# A minibinder for a Stenotrophomonas Xre family regulator

The binder covers a largely helical surface of a DNA-binding Xre family transcriptional regulator from Stenotrophomonas. Leucines, valines and alanines line this surface, with an arginine-rich loop at one edge.

Target sequence: MSHHLRMTFLAKNLRFLARNAHIKQAALGERLGVQQSTVQRIMSGATEYPRLDSLLAITSFFNCSLDDLIYRDMELDGPGSSQVMGFADDTMAQAVELLHMLAELRPDDARFRRVSWRAIQVTAKAITKAEGSQKDAVRMILEELVKE

Starting binder: MLEELKEILREIKESDSLEEKKKLIRKFLKKFRILVDEYEDDEDIPNIAALAILHGEAIVSKKAEKLTPEQMNALITKFLVYAEAALEEIEAQ

Predicted structure:
């Protein structure tokens, strides 16, 4: 299968980028300078091969490469060479550890089967805002609730 | 339902009483579970919502009675982050 004939991750990545930037779908066309109907068709997957000017509007606005936009699963593998956000490495590791712990404690719960990049980011924000010094006690309560 | 849930979150943040916050969190969780079920196939919403629910359940649980006020405030802060993020993801659909 030739990657020149498919934009495998375009729709998924545009949804991810908009969510990560907290831009409503209804506002995205105006922010990009692209017709709203065009944005909706790209995000739904109805337009597999959008015009180059639309693709460049997306890559320019989100500061990402066209190759990453089309061929990288940004949600799963990270946003590529473009930096989307920054938390300390320790905080990001804590966020991943918590989500993996929940997945291990509840293996039949589909909500934790796949660890999403967005959930990692939100968890890192939660850890930062709660001033992390309380993590062991809070973790223990959550573990007890999940087992029960 | 989305606007109703956002209003409950605002009320939780504005409340000065832990017992009032717990009442509001119970109300939030009841309605929130209904809304979140509509997005079970979304890639992010179920994951974030489950975290909000776990933190909300922890806050209103009897097991939380052994927490210090600082630990309880940390739980509430985390709950608000997850709940707000989940509603933002739903609104962006």
């Amino acid at each position: 299968m030739s990657h020149h004939l498919r934009m495998t991750f375009l729709a998924k990545n545009l949804r991810f980028l908009a969510r990560n930037a907290h831009i409503k779908q209804a506002a995205l066309g105006e922010r990009l300078g692209v017709q709203q109907s065009t944005v909706q068709r790209i995000m739904s997957g109805a337009t597999e091969y959008p015009r180059l000017d639309s693709l460049l509007a997306i890559t320019s606005f989100f500061n990402c490469s066209l190759d990453d936009l089309i061929y990288r699963d940004m949600e799963l593998d990270g946003p590529g060479s473009s930096q989307v956000m920054g938390f300390a490495d320790d905080t990001m590791a804590q966020a991943v550890e918590l989500l993996h712990m929940l997945a291990e404690l509840r293996p039949d719960d589909a909500r934790f089967r796949r660890v999403s990049w967005r959930a990692i980011q939100v968890t890192a924000k939660a850890i930062t805002k709660a001033e992390g010094s309380q993590k062991d006690a809070v973790r223990m309560i959550l573990e007890e609730l999940v087992k029960e | 339902m989305l606007e109703e849930l956002k209003e409950i979150l605002r009320e939780i943040k504005e409340s000065d009483s832990l017992e009032e916050k717990k009442k509001l969190i119970r109300k939030f969780l009841k309605k929130f579970r209904i809304l979140v079920d509509e997005y079970e196939d979304d890639e992010d919403i179920p994951n974030i919502a489950a975290l909000a629910i776990l933190h909300g359940e922890a806050i209103v649980s009897k097991k939380a009675e052994k927490l210090t006020p600082e630990q309880m405030n940390a739980l509430i802060t985390k709950f608000l982050v997850y709940a707000e993020a989940a509603l933002e993801e739903i609104e962006a659909q």

Binder helix 3 runs from the target's R111–S116 loop across nonpolar L99, L102 and L142, while helix 5 follows the target from R118 to A130. Every structure and outcome here comes from modelling, with no laboratory measurement behind it. Each variant is compared with the template, the best design up to that point, and all substitutions are in the binder.

## L67F + L75T + A85M

L67F + L75T + A85M is predicted to be harmful. Loop residue 67 keeps its contact with target I141, and M85 in helix 5 adds target H22 to V122. T75, however, gives up the leucine's hold on target V138, and binder H55 leaves target L142. Lost nonpolar contact may outweigh the methionine's reach.

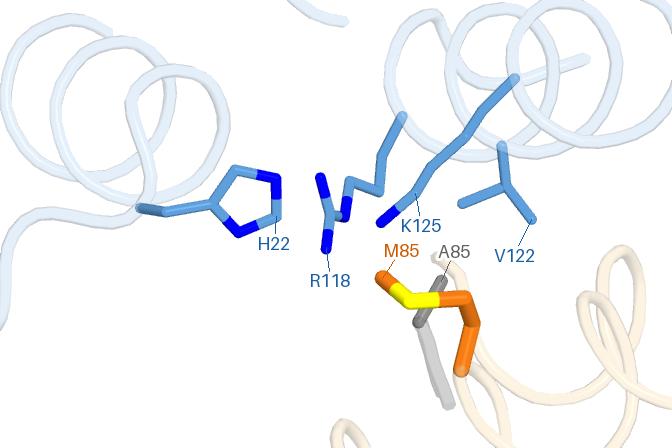
A85M with target H22, R118 and V122, showing the old side chain in gray, the new one in orange and the target in blue. Each close-up shows one of several predicted models, with close polar atoms joined by dashes; the text counts only contacts that most of the models share.

## P46Y

With P46Y, computed binding goes down. Tyrosine lies against target R111 just as the helix 3 proline does, and small gains appear elsewhere, so the contacts do not explain the decline.

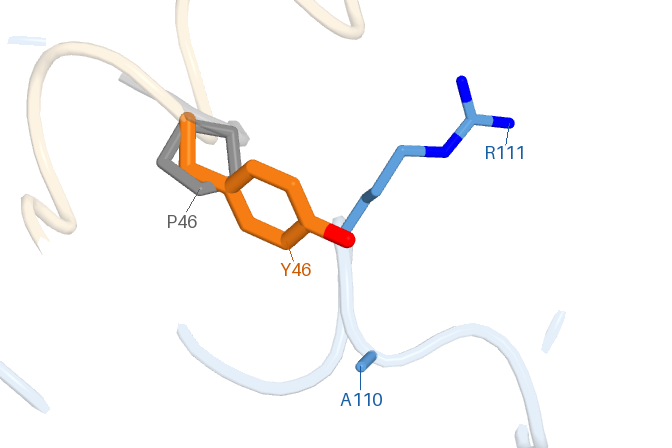
P46Y with target A110 and R111.

## Q71L

Q71L is predicted to be harmless but brings no gain. This helix 5 position trades target Q134 for A137. New binder contacts with target I141 may offset those lost with L142, V146 and E148. The template keeps glutamine.

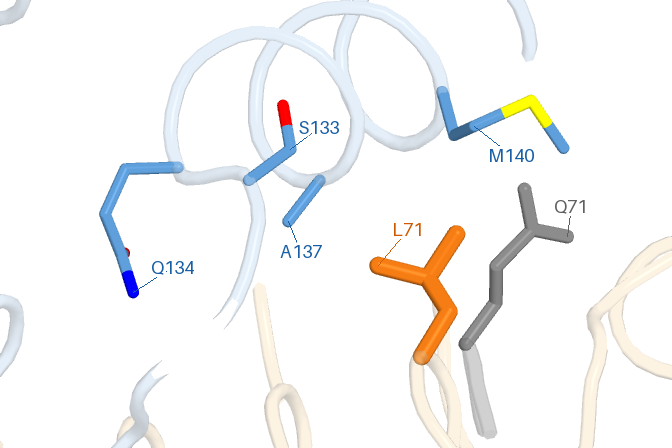
Q71L with target Q134, A137 and M140.

## N47Q + A50G

Predicted affinity is essentially unchanged by N47Q + A50G, both in helix 3. Asparagine hydrogen-bonds to the backbone of target R111, and the longer glutamine also reaches that of R114 and S116. Glycine gives up most of alanine's contact with target R111 and F112. The effects may cancel, and the pair is not kept.

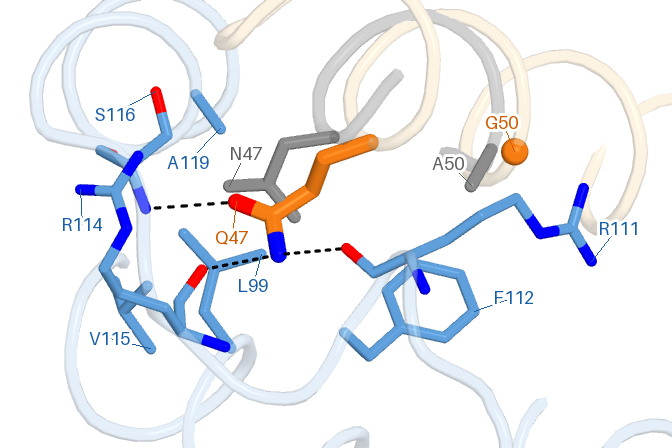
N47Q + A50G with target R111, F112, R114 and S116.

## A50G + I53E

A50G + I53E is favored by the calculation and becomes the template. In helix 3, I53 only grazes target R111, whereas glutamate forms a salt bridge with it. G50 again draws back from target R111 and F112. Charge pairing is the likely benefit, although neither substitution is tested alone.

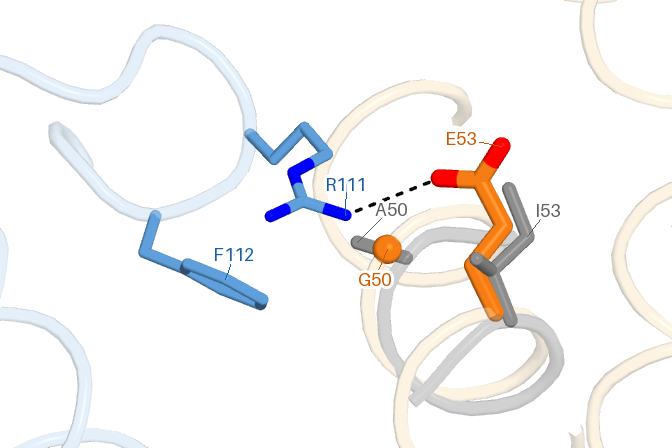
A50G + I53E with target R111 and F112.

## E43R + P46Y + V60L

Computed binding goes up with E43R + P46Y + V60L, and all three helix 3 substitutions are carried forward. R43 removes a negative charge near target E75 and rests against R114 and S116, despite sharing R114's charge. Y46 lies on target A110 and R111, which proline only brushes in this template. Position 60 has no lasting target contact either way. Since P46Y alone is disfavored in the starting design, its effect may depend on its neighbors, or the other substitutions may supply the gain.

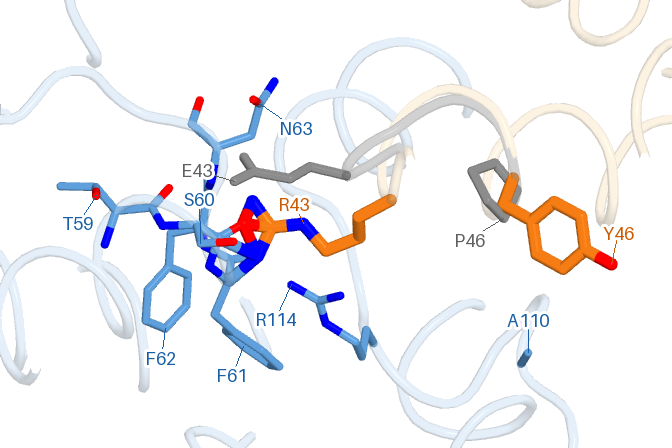
E43R + P46Y, the old binder overlaid on the new pose, with target residues including A110 and R114.

## N47Y

Predicted affinity decreases with N47Y. The ring touches much of the target loop, plus L99, but asparagine's hydrogen bonds to the backbone of R111 and S116 disappear. Broader contact apparently cannot replace an amide that satisfies the loop's polar groups.

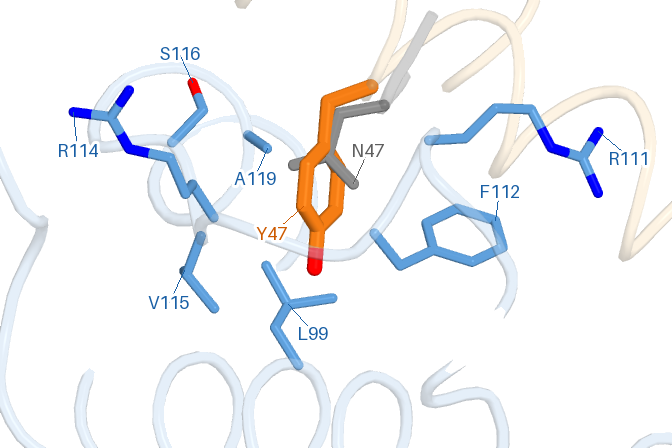
N47Y with target L99, R111, F112 and S116.

## K78E

K78E is predicted to be helpful and joins the template. This helix 5 position keeps its contacts with target A126 and A130 and gains a salt bridge to R139. With no other contact changing, matching the arginine's charge is the probable cause.

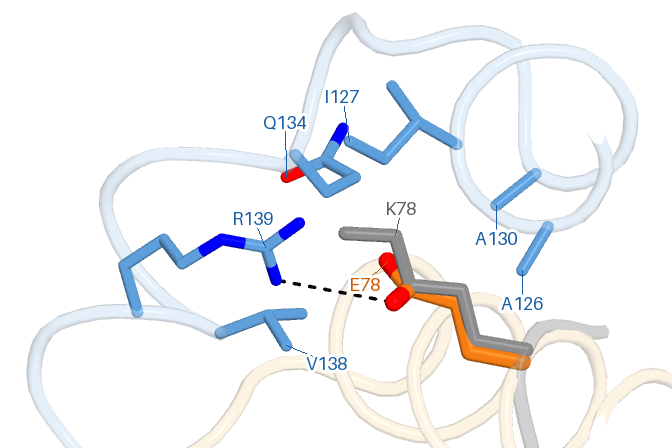
K78E with target A126, A130 and R139.

## N47L + G50M + A74H

The calculation strongly disfavors N47L + G50M + A74H. Leucine meets target F112 but cannot make asparagine's backbone hydrogen bonds. M50 extends to target L102, R106 and F112, while binder L51 loses L99. In helix 5, H74 adds target G132 and K135 to Q134. Lost hydrogen bonds and crowding at position 50 are both plausible causes.

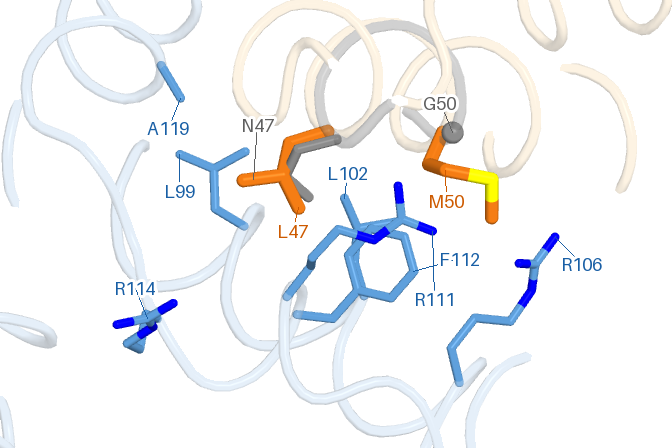
N47L + G50M with target L102, R106, R111 and F112.

## G50T

G50T alone makes computed binding go down sharply. Threonine presses against target F112, which glycine hardly reaches, while binder L51 loses F112 and Y46 loses A110. A branched side chain here seems to disturb how helix 3 seats against the loop.

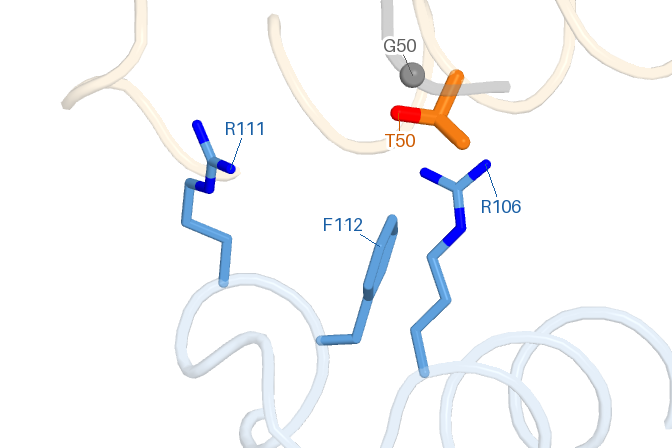
G50T with target R106, R111 and F112.

## R43L + D44T

Predicted affinity decreases greatly with R43L + D44T, near the start of helix 3. In the current template, R43 hydrogen-bonds to the backbone of target L76 and V115, whereas leucine only leans on R111 and R114. T44 keeps aspartate's contacts with target S116 and R118 and adds a hydrogen bond to target E75. The binder shifts and its N47 loses the bond to R111, suggesting that the original pair helps position the helix.

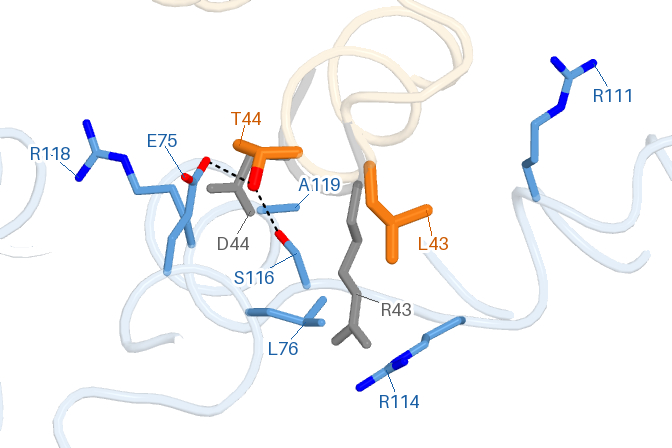
R43L + D44T, the old binder overlaid on the new pose, with target E75, L76, R114 and S116.

## E57M + A58T + L75V

E57M + A58T + L75V is predicted to be very harmful. Helix 3 positions 57 and 58, previously in faint contact, now meet the target, M57 at L142 and T58 at V138 and I141. V75 moves from target V138 to Q134, and binder L54 loses L145. The new contacts may displace better ones, though the blame cannot be divided.

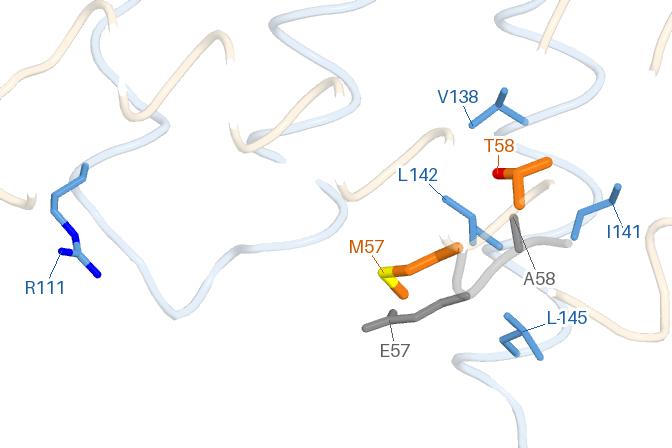
A58T + E57M with target V138, I141, L142 and L145.

## E53P + L54I + V81T

Computed binding goes down steeply with E53P + L54I + V81T. Proline removes the salt bridge to target R111 and may distort helix 3. L54 spans target L102, F112, L142, L145 and V146, but isoleucine retains only F112. In helix 5, T81 keeps target A126 and loses K125 and K129. Any of these could contribute.

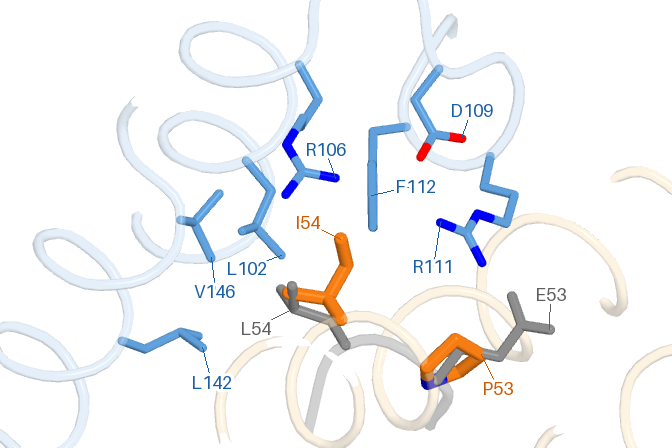
L54I + E53P with target L102, R111, F112, L142 and V146.

## H55Q + E57Q + Y82D

H55Q + E57Q + Y82D is heavily disfavored by the calculation. Q55 preserves histidine's contact with target L142, and position 57 stays peripheral. The clearest loss is in helix 5, where Y82 covers target V122, T123 and A126 and aspartate scarcely reaches A126. A short, charged side chain probably suits this mostly nonpolar patch poorly, though it is not tested alone.

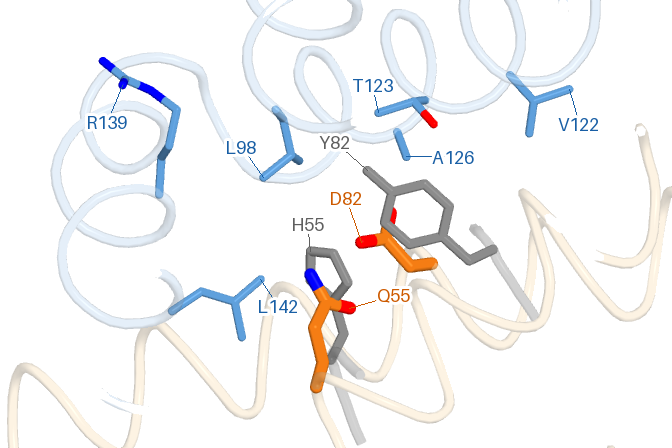
Y82D + H55Q with target V122, T123, A126 and L142.

## E57F

With E57F, predicted affinity decreases markedly. Glutamate only skims target R111 and L145, and phenylalanine only skims L145, while binder K63 loses target I141 and L145. These modest changes do not account for so large a drop. Longer-range attraction between glutamate and R111 is one possibility.

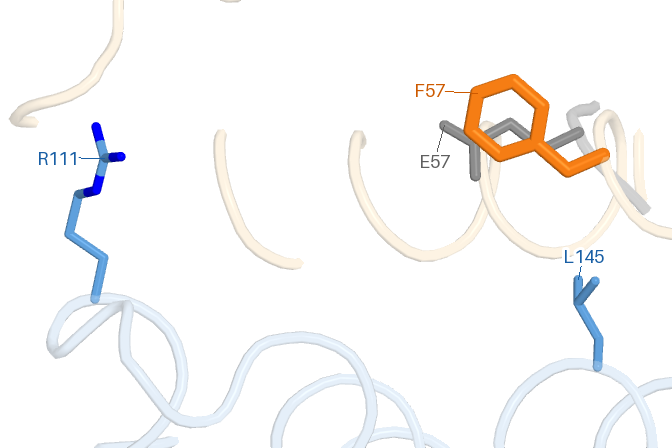
E57F with target R111 and L145.

## E53L + E78P + E89Q

E53L + E78P + E89Q is predicted to be harmful. The glutamates' salt bridges to target R111, R139 and R118, respectively, all vanish, although Q89 in helix 5 still hydrogen-bonds to R118. Proline also loosens contact with target A126 and A130 and may strain that helix. The result fits a preference for acidic partners, without isolating any one.

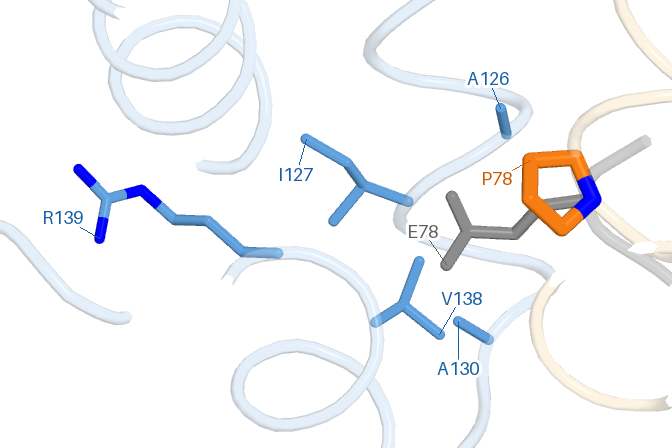
E78P with target A126, A130 and R139.

## What the predictions favor

The best design carries E43R + P46Y + A50G + I53E + V60L + K78E. Its interface is modelled with confidence, and its computed binding is far better than that of the starting design.

Final binder: MLEELKEILREIKESDSLEEKKKLIRKFLKKFRILVDEYEDDRDIYNIAGLAELHGEAILSKKAEKLTPEQMNALITEFLVYAEAALEEIEAQ

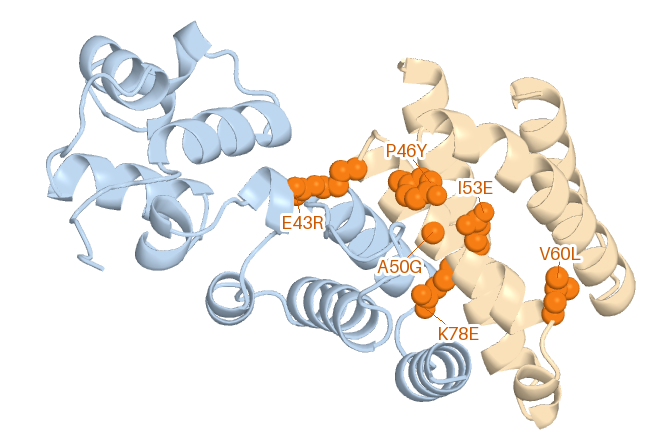
The final complex, with the target pale blue, the binder pale orange and side chains that differ from the start as orange spheres.

The predictions favor a nonpolar center bordered by acidic side chains. In the center, binder L51 and L54 cover the patch around target F112, L75 meets V138, and I48, V81 and Y82 cover the face around V122 and A126. Evidence for keeping these comes from modelled contacts and combined substitutions. At the border, binder E53, E78 and E89 pair with target R111, R139 and R118, and the support is most direct for E78.

Along the target loop, the calculation prefers hydrogen-bonding side chains: R43, D44 and an amide at binder position 47. Position 50 does best when very small, and position 57 is best left as glutamate despite its slight contact.

The changes to avoid, on these predictions, are bulk or branching at 50, an aromatic ring at 47 or 57 and, more tentatively, shorter side chains at 75 and 82 or prolines in place of the paired glutamates.